Nanobody Recognition of a Polymer-Forming Cytoskeletal Protein from Archaeoglobales

A tryptophan on the target's surface is the most distinctive feature of this site: a broad aromatic face, ringed by aliphatic side chains and several arginines. The target is a polymer-forming cytoskeletal protein from Archaeoglobales, and the binder is a nanobody of 117 residues. The structures and the changes in binding described here are all a computer model's predictions; none has been observed in an experiment.

Target sequence: MFMVDRERSVAIVRNGGVVTRHLRFDGKILAGLRVIFWGNIEAKDVYLGKGCVVMGRITCDRAVIGACTRFNEIFADEVLIQGRCLGRYVKARNVHIAEGCVIGEVEADEKIVIDGNSKLGKLNAKKILASSEGGGGET
Starting nanobody: QVQLQESGGGLVQPGGSLRLSCAASGSIFGPYMMGWYRQAPGKQREPVAISVTEDWTGYAEPVKGRFTISRDNAQNKVYLQMNSLKPEDTAVYYCWLWAVDLKGISWGQGTQVTVSS

The two are predicted to dock like this:
Amino acid sequence: MFMVDRERSVAIVRNGGVVTRHLRFDGKILAGLRVIFWGNIEAKDVYLGKGCVVMGRITCDRAVIGACTRFNEIFADEVLIQGRCLGRYVKARNVHIAEGCVIGEVEADEKIVIDGNSKLGKLNAKKILASSEGGGGET
Amino acid sequence: QVQLQESGGGLVQPGGSLRLSCAASGSIFGPYMMGWYRQAPGKQREPVAISVTEDWTGYAEPVKGRFTISRDNAQNKVYLQMNSLKPEDTAVYYCWLWAVDLKGISWGQGTQVTVSS
Repeated sequence: MFMVDRERSVAIVRNGGVVTRHLRFDGKILAGLRVIFWGNIEAKDVYLGKGCVVMGRITCDRAVIGACTRFNEIFADEVLIQGRCLGRYVKARNVHIAEGCVIGEVEADEKIVIDGNSKLGKLNAKKILASSEGGGGET
Repeated sequence: QVQLQESGGGLVQPGGSLRLSCAASGSIFGPYMMGWYRQAPGKQREPVAISVTEDWTGYAEPVKGRFTISRDNAQNKVYLQMNSLKPEDTAVYYCWLWAVDLKGISWGQGTQVTVSS
């Protein structure tokens, strides 16, 4: 189910939703748990709950990617990727990656922050900050 | 690298059924998804069904309630049971597979489904 609040410029996709078309929305897209997007997502802000799947490209200003989400490409200014996500490519100004992720390539114009242990193929940024405080103690 | 082989397409009358099969071979590491797209003449390729996991499936609206996707992880196969077929279902059906360590989505060669009186 897809809902739009024009006064707040918010579009909501409920838990378990399936979106087969490309989405363009001049505002915030809020997706619940386990939402499947077959197409592209273009918005100002994109918030995905846990366990989403995005087959297309995400283009936005700010993206928050819920844990256990599978995505292809993200282009944004600010990206926060929560734990155990799987993705192919992220390009942004700043990228924050929580633990347990597998991402093929991450490019940041400024900064990549990595919390915990993740498998990141290629990293490119002016500054890369990594921490193992998430309990992913490395030996 | 993964190779996909579809089978089960053909000609069927409206209201009939077909079952498509797709076998994946090669090295598949980690979690993967499989599914089906279709392309009718003169139209863009469109999604049909996805199996994210064995228990988590999704369908495009035109086929919901008529098509069922399932998979056999032991044999790395995905199936599409197509019931109550309509002429609008006429298309080439493509199997696909997604995994993080692959360059993009792997596609099969396609199998023709024709629904005609």

Residues are numbered sequentially along each chain, not by an antibody scheme. The tryptophan is target W38. In the modelled starting complex, nanobody Y37, P47 and I50 pack against it, and I50 also reaches target I36. Nearby, nanobody V52 and M33 cover target V53, with M33 also lying on target R70. From CDR3, nanobody W96 and I105 meet target M55, V100 meets L86 and V102, and W98 packs on R70 and L86 while hydrogen bonding to N72. The site is thus largely hydrophobic, but target R34, R70 and R88 bring positive charge to it. Each mutant below is compared with the parent, the best design up to that point; a mutant predicted to bind better becomes the next parent.

1. The first mutation is M to L at position 33, in CDR1. It is predicted to impair binding severely, and the parent stays. In the parent, M33 packs on target V53 and R70. The model does not settle on a reliable placement for the mutant, so L33 has no contacts to compare. Both side chains are hydrophobic, so greasiness alone is not enough here; the branched shape of leucine may suit the space less well than the slender methionine.

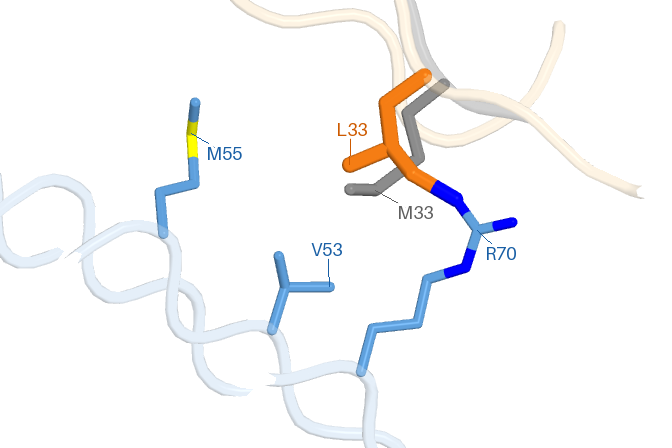
M to L at position 33, with the old side chain in gray, the new one in orange and target V53, M55 and R70 in blue. Dashes in these pictures mark polar contacts in a single prediction; some don't hold up in repeat predictions, and the text doesn't count them.

2. The next mutation is W to R at position 56, in CDR2. It is predicted to improve binding, and the mutant becomes the parent. W56 packs on target R34, I36, G51 and V53. R56 gives up most of that packing, keeping R34, but its side chain hydrogen bonds to the backbone of R34 and G51. These new polar contacts probably outweigh the lost hydrophobic ones, even with two like charges close together at R34. Elsewhere, nanobody W98 now also packs on target M55.

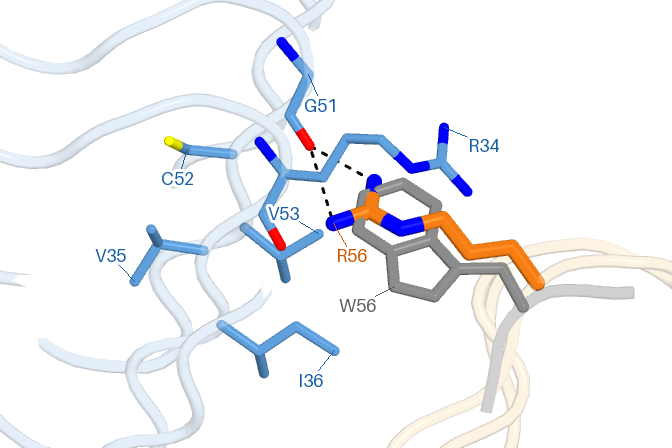
W to R at position 56, beside target R34, I36, G51 and V53.

3. At position 52, also in CDR2, V is changed to L. The mutant is expected to hurt binding badly and is not carried forward. V52 packs on target V53 and R70, and its backbone hydrogen bonds to R70. With leucine the model offers no dependable arrangement, so the fate of these contacts is unknown. Leucine is just as hydrophobic but larger, and the likeliest reading is that the extra bulk is poorly accommodated.

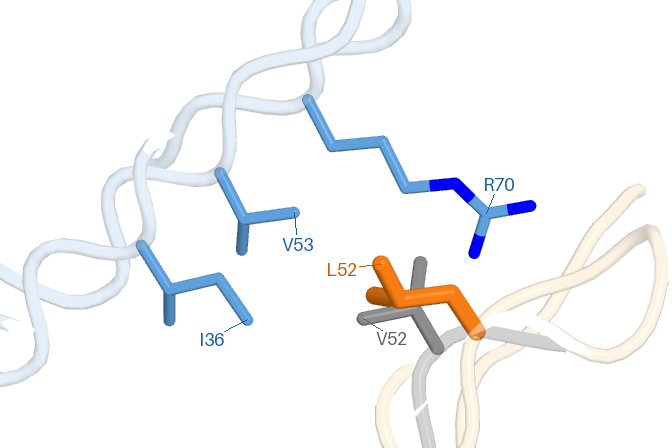
V to L at position 52, with target I36, V53 and R70.

4. A to S at position 99 is a small change in CDR3, adding a single hydroxyl group. The mutant is predicted to improve binding and becomes the parent. Neither A99 nor S99 makes a steady contact with the target, so the interface does not explain the gain. The hydroxyl might act within the nanobody's own loop, but nothing in the modelled contacts shows that it does.

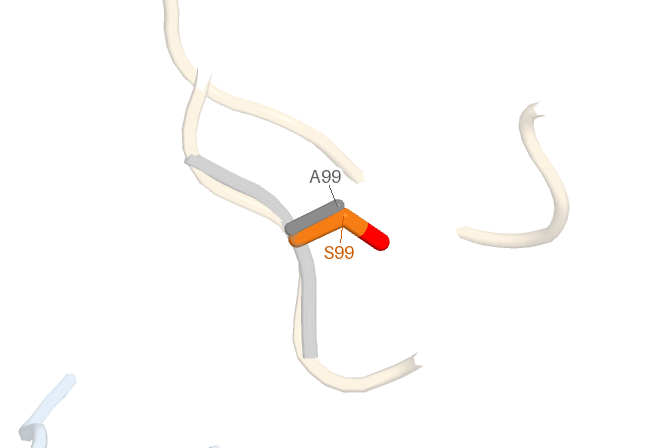
A to S at position 99, with no target residue close enough to be drawn.

5. Two mutations are made together: M to Q at position 33 and W to I at position 98. The double mutant is predicted to impair binding severely, and the parent is kept. M33 packs on target V53, M55 and R70; W98 packs on M55, R70 and L86 and hydrogen bonds to N72. No trustworthy pose emerges for the replacements. Glutamine brings polarity to a hydrophobic contact, and isoleucine lacks both the aromatic surface and the hydrogen-bonding group of tryptophan. Either loss could matter, and the pair cannot tell them apart.

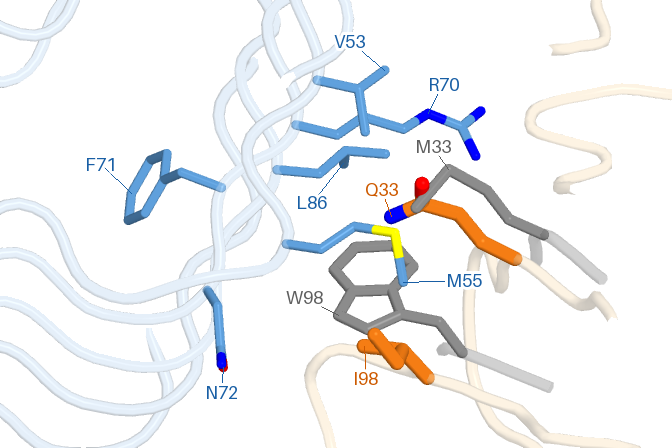
M to Q at position 33 and W to I at position 98, near target V53, M55, R70, N72 and L86.

6. Y to A at position 59, toward the end of CDR2, removes a whole aromatic side chain. The mutant is expected to hurt binding, and the parent stands. The contacts offer little explanation: Y59 only grazes target V18, while A59 grazes V18 and W38. The tyrosine may matter more to the nanobody's own structure than to the target, though that is only a guess.

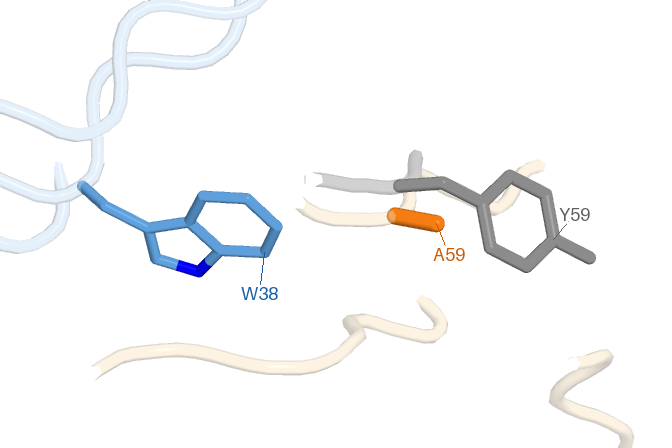
Y to A at position 59, near target W38.

7. In CDR3, G is changed to P at position 104. Binding is predicted to be much worse, and the mutant is dropped. G104 lies lightly against target R88, and P104 makes no steady contact. The effects spread: P31 loses L86, while V52 loses both its packing on V53 and its backbone hydrogen bond to R70. In partial exchange, the backbone of S99 hydrogen bonds to R70 and L102 packs on G87. Proline is far more rigid than glycine, which probably forces the loop into a less suitable shape.

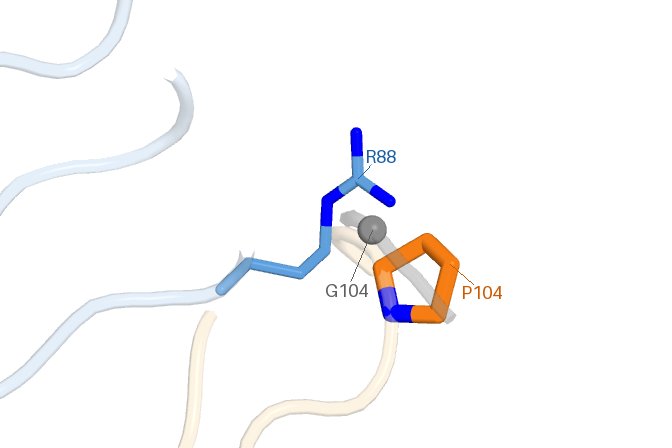
G to P at position 104, beside target R88.

8. Two glycines change at once: G to S at position 58 in CDR2 and G to N at position 104 in CDR3. The double mutant is predicted to impair binding by a wide margin, leaving the parent in place. G58 has light contact with target I36 and W38, and G104 with R88. The model places neither new residue with confidence. Both mutations add a polar side chain where there was none, but which one does the harm cannot be judged from this pair.

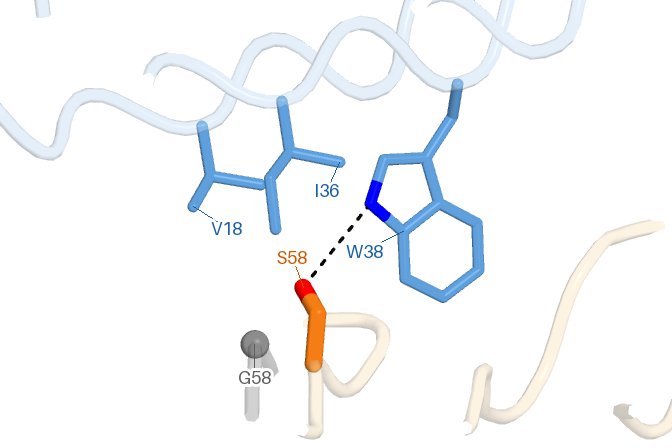
G to S at position 58, close to target V18, I36 and W38.

9. I to V at position 50, in CDR2, trims one carbon from a side chain that lies on the target's tryptophan. For so small a change the predicted loss of binding is large, and the parent remains. I50 packs on target I36 and W38, and V50 is modelled against the same two residues. The list of partners therefore does not account for the result; a smaller hydrophobic side chain may simply cover them less fully.

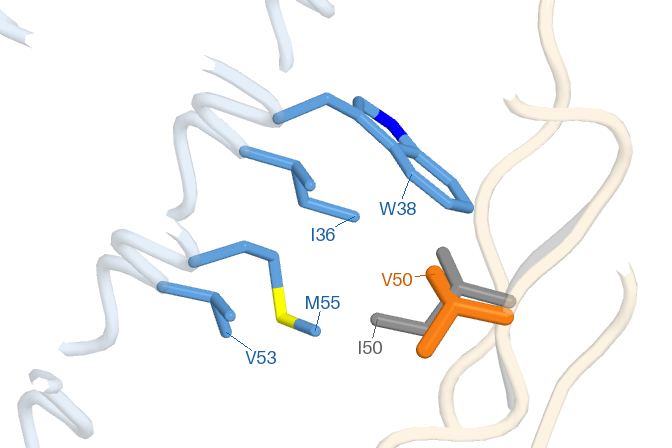
I to V at position 50, over target I36 and W38.

10. At position 56, R is changed to K, preserving the positive charge. The mutant is nonetheless predicted to bind far less well and is set aside. R56 packs on target R34 and hydrogen bonds to the backbone of both R34 and G51. K56 still packs on R34 and adds I36, but it keeps only the hydrogen bond to G51. The lost hydrogen bond is a plausible cause, and the positive charge is evidently not sufficient by itself.

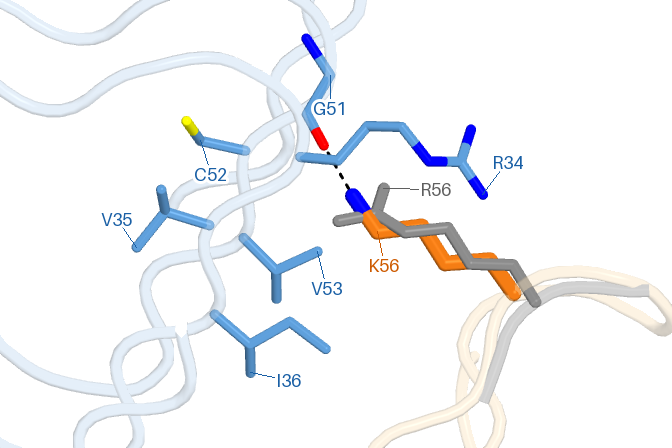
R to K at position 56, beside target R34, I36 and G51.

11. I to A at position 50 cuts the same CDR2 side chain back to a single methyl group. Binding is expected to suffer greatly, and the parent is retained. I50 packs on target I36 and W38, whereas A50 reaches only W38. Nanobody Y37 also loses its packing on W38. Alanine offers much less hydrophobic surface than isoleucine, which fits the thinner coverage of the tryptophan.

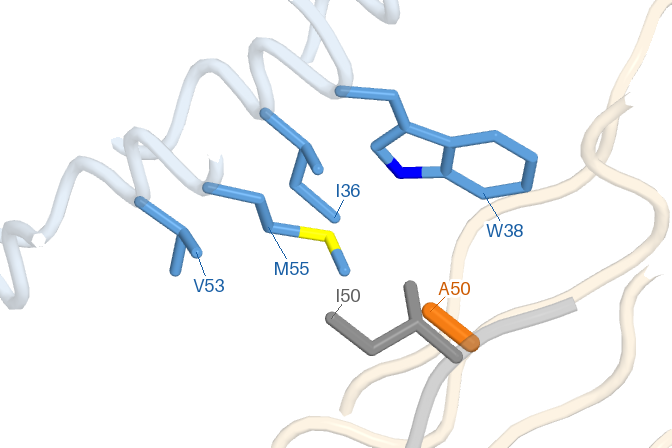
I to A at position 50, with target I36 and W38 beneath it.

12. I to T at position 105, late in CDR3, exchanges a hydrophobic side chain for a more polar one of similar size. The mutant is predicted to improve binding and becomes the parent. In the parent, I105 has only slight contact with target M55 and N72; T105 has slight contact with R88 instead. The backbone of S99 gains a hydrogen bond to R88, while V52 loses its packing on R70. A polar side chain may sit more comfortably near the arginine, though the direct contacts are too faint to settle the matter.

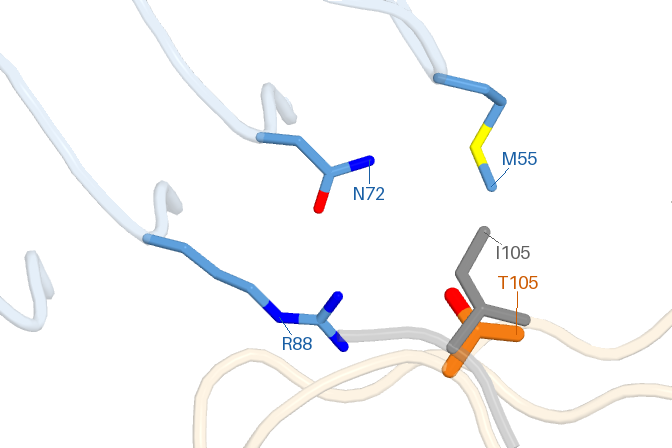
I to T at position 105, near target M55, N72 and R88.

13. G to A at position 58, in CDR2, adds just one methyl group. Predicted binding is essentially unchanged, so the parent is kept. Both G58 and A58 touch target V18, I36 and W38 lightly. The one recorded loss is at neighboring I50, which no longer packs on I36. The methyl group seems to be tolerated here without adding anything useful.

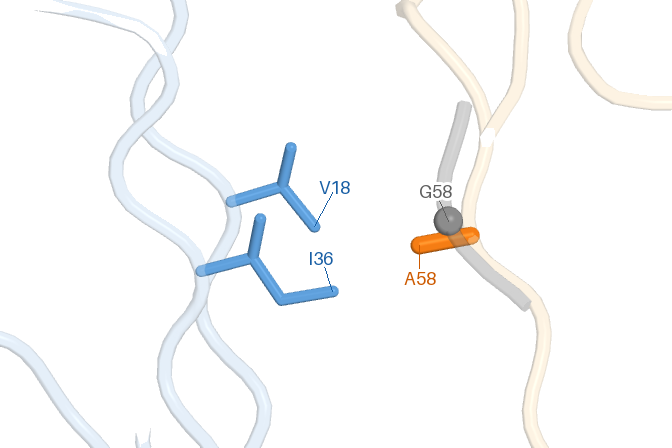
G to A at position 58, beside target V18 and I36.

14. G to I at position 104 places a bulky hydrophobic side chain in CDR3. The mutant is predicted to impair binding and goes no further. The backbone of G104 hydrogen bonds to target R88 in the parent; I104 retains only a slight touch there. V52 gains packing on R70 and W98 on N72, yet these do not rescue the prediction. Bulk at this position probably disturbs the backbone's approach to the arginine.

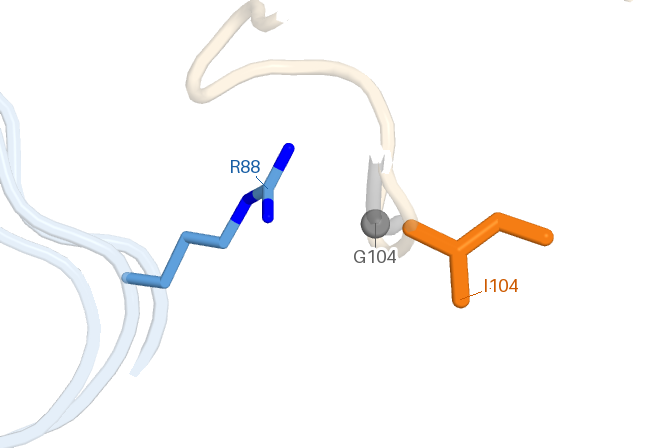
G to I at position 104, beside target R88.

15. Two CDR3 mutations are combined: W to Y at position 98 and G to Y at position 104. The double mutant is expected to hurt binding severely, and the parent holds. W98 packs on target M55, R70, L86 and R88 and hydrogen bonds to N72, while the backbone of G104 hydrogen bonds to R88. The model finds no convincing position for either tyrosine. Y98 is aromatic but smaller than tryptophan, and Y104 adds bulk in place of glycine; their effects cannot be separated.

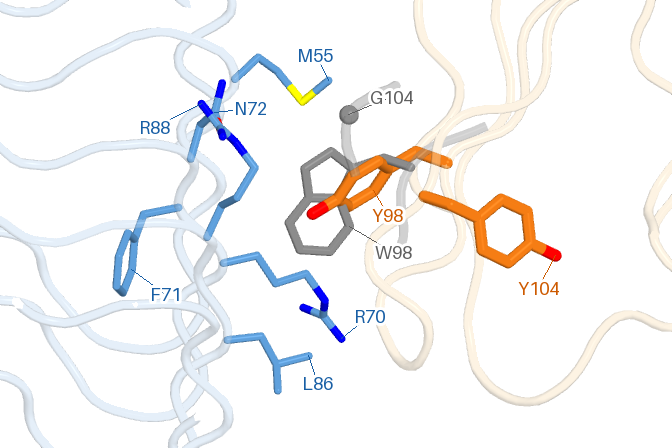
W to Y at position 98 and G to Y at position 104, around target M55, R70, N72, L86 and R88.

16. G to R at position 30, in CDR1, introduces a long, positively charged side chain. Predicted binding is about the same, and the parent is unchanged. Neither G30 nor R30 makes a steady contact with the target, which agrees with the lack of effect.

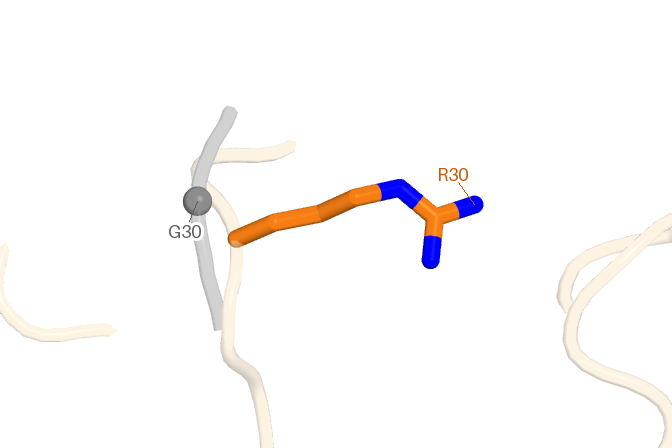
G to R at position 30, with no target residue near enough to be drawn.

17. R to Y at position 56 in CDR2 is paired with D to S at position 101 in CDR3. The double mutant is predicted to improve binding and becomes the parent. Y56 keeps the side-chain hydrogen bonds to the backbone of target R34 and G51, and packs on I36 and V53 as well as R34. D101 lightly touches target K119; S101 has no steady contact. V52 also gains packing on R70, and W98 on N72. Tyrosine joins an aromatic ring to a polar hydroxyl, which suits this mixed surface, but the share owed to each mutation remains unknown.

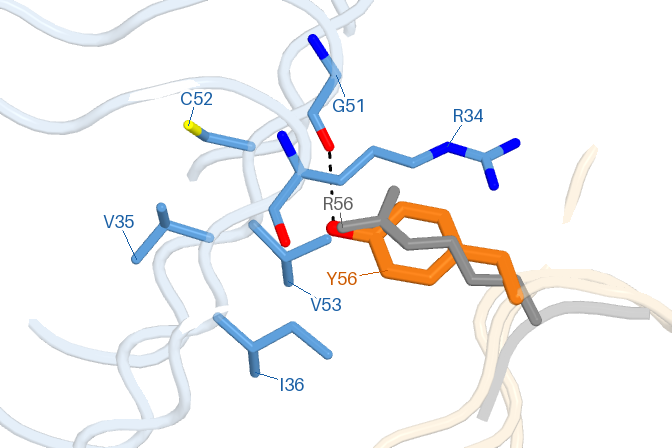
R to Y at position 56, with target R34, I36, G51 and V53.

The overall best design is this double mutant, which also carries S99 and T105. It is predicted to bind far better than the starting nanobody.

Final nanobody: QVQLQESGGGLVQPGGSLRLSCAASGSIFGPYMMGWYRQAPGKQREPVAISVTEDYTGYAEPVKGRFTISRDNAQNKVYLQMNSLKPEDTAVYYCWLWSVSLKGTSWGQGTQVTVSS

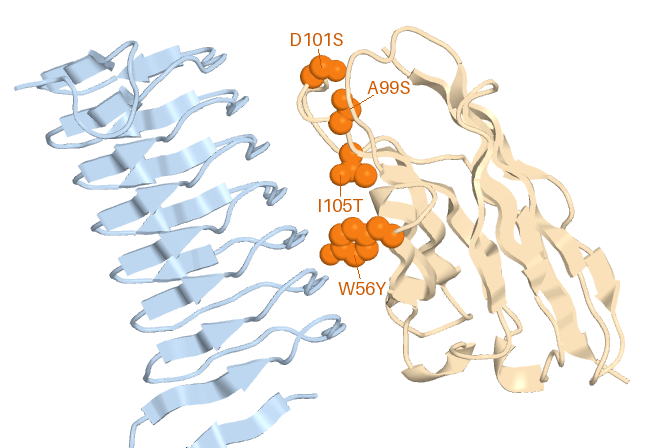
The whole final complex, with the target in pale blue, the nanobody in pale orange and the side chains that differ from the start as orange spheres.

What this target wants, as far as the predictions go, is a closely fitted hydrophobic surface with polar groups at a few points. Position 50 favors isoleucine over target I36 and W38, since both shorter side chains tested there are predicted to be much worse. Position 52 favors valine over the larger leucine. Position 33 favors methionine over leucine; glutamine looks unpromising too, but was tried only alongside a change at W98.

Position 56 needs a side chain that can hydrogen bond to the backbone of both R34 and G51. Arginine does this and is favored over tryptophan and lysine. Tyrosine does it while also covering I36 and V53, although its advantage was seen only together with D101S.

In CDR3, W98 spans more of the target than any other nanobody residue. Keeping it is sensible, but both of its replacements came with a second mutation, so the evidence is indirect. Position 104 favors glycine: proline and isoleucine are each predicted to hurt on their own, and asparagine and tyrosine appear only in failed pairs. Around it, the backbones of S99, L102 and K103 hydrogen bond to target R88 in the final model, so the loop's shape deserves protection. Serine at 99 and threonine at 105 are favored, for reasons the contacts only partly reveal.

Y59 is best left alone despite its faint contact, while positions 30 and 58 tolerate the arginine and alanine tried there without gain. P31, P47, W96 and V100 also touch the target, but were never varied, so their importance remains open. The main things to avoid are trimming the hydrophobic side chain over W38, adding bulk at position 52 or 104, and assuming that a similar charge or greasiness makes two side chains interchangeable.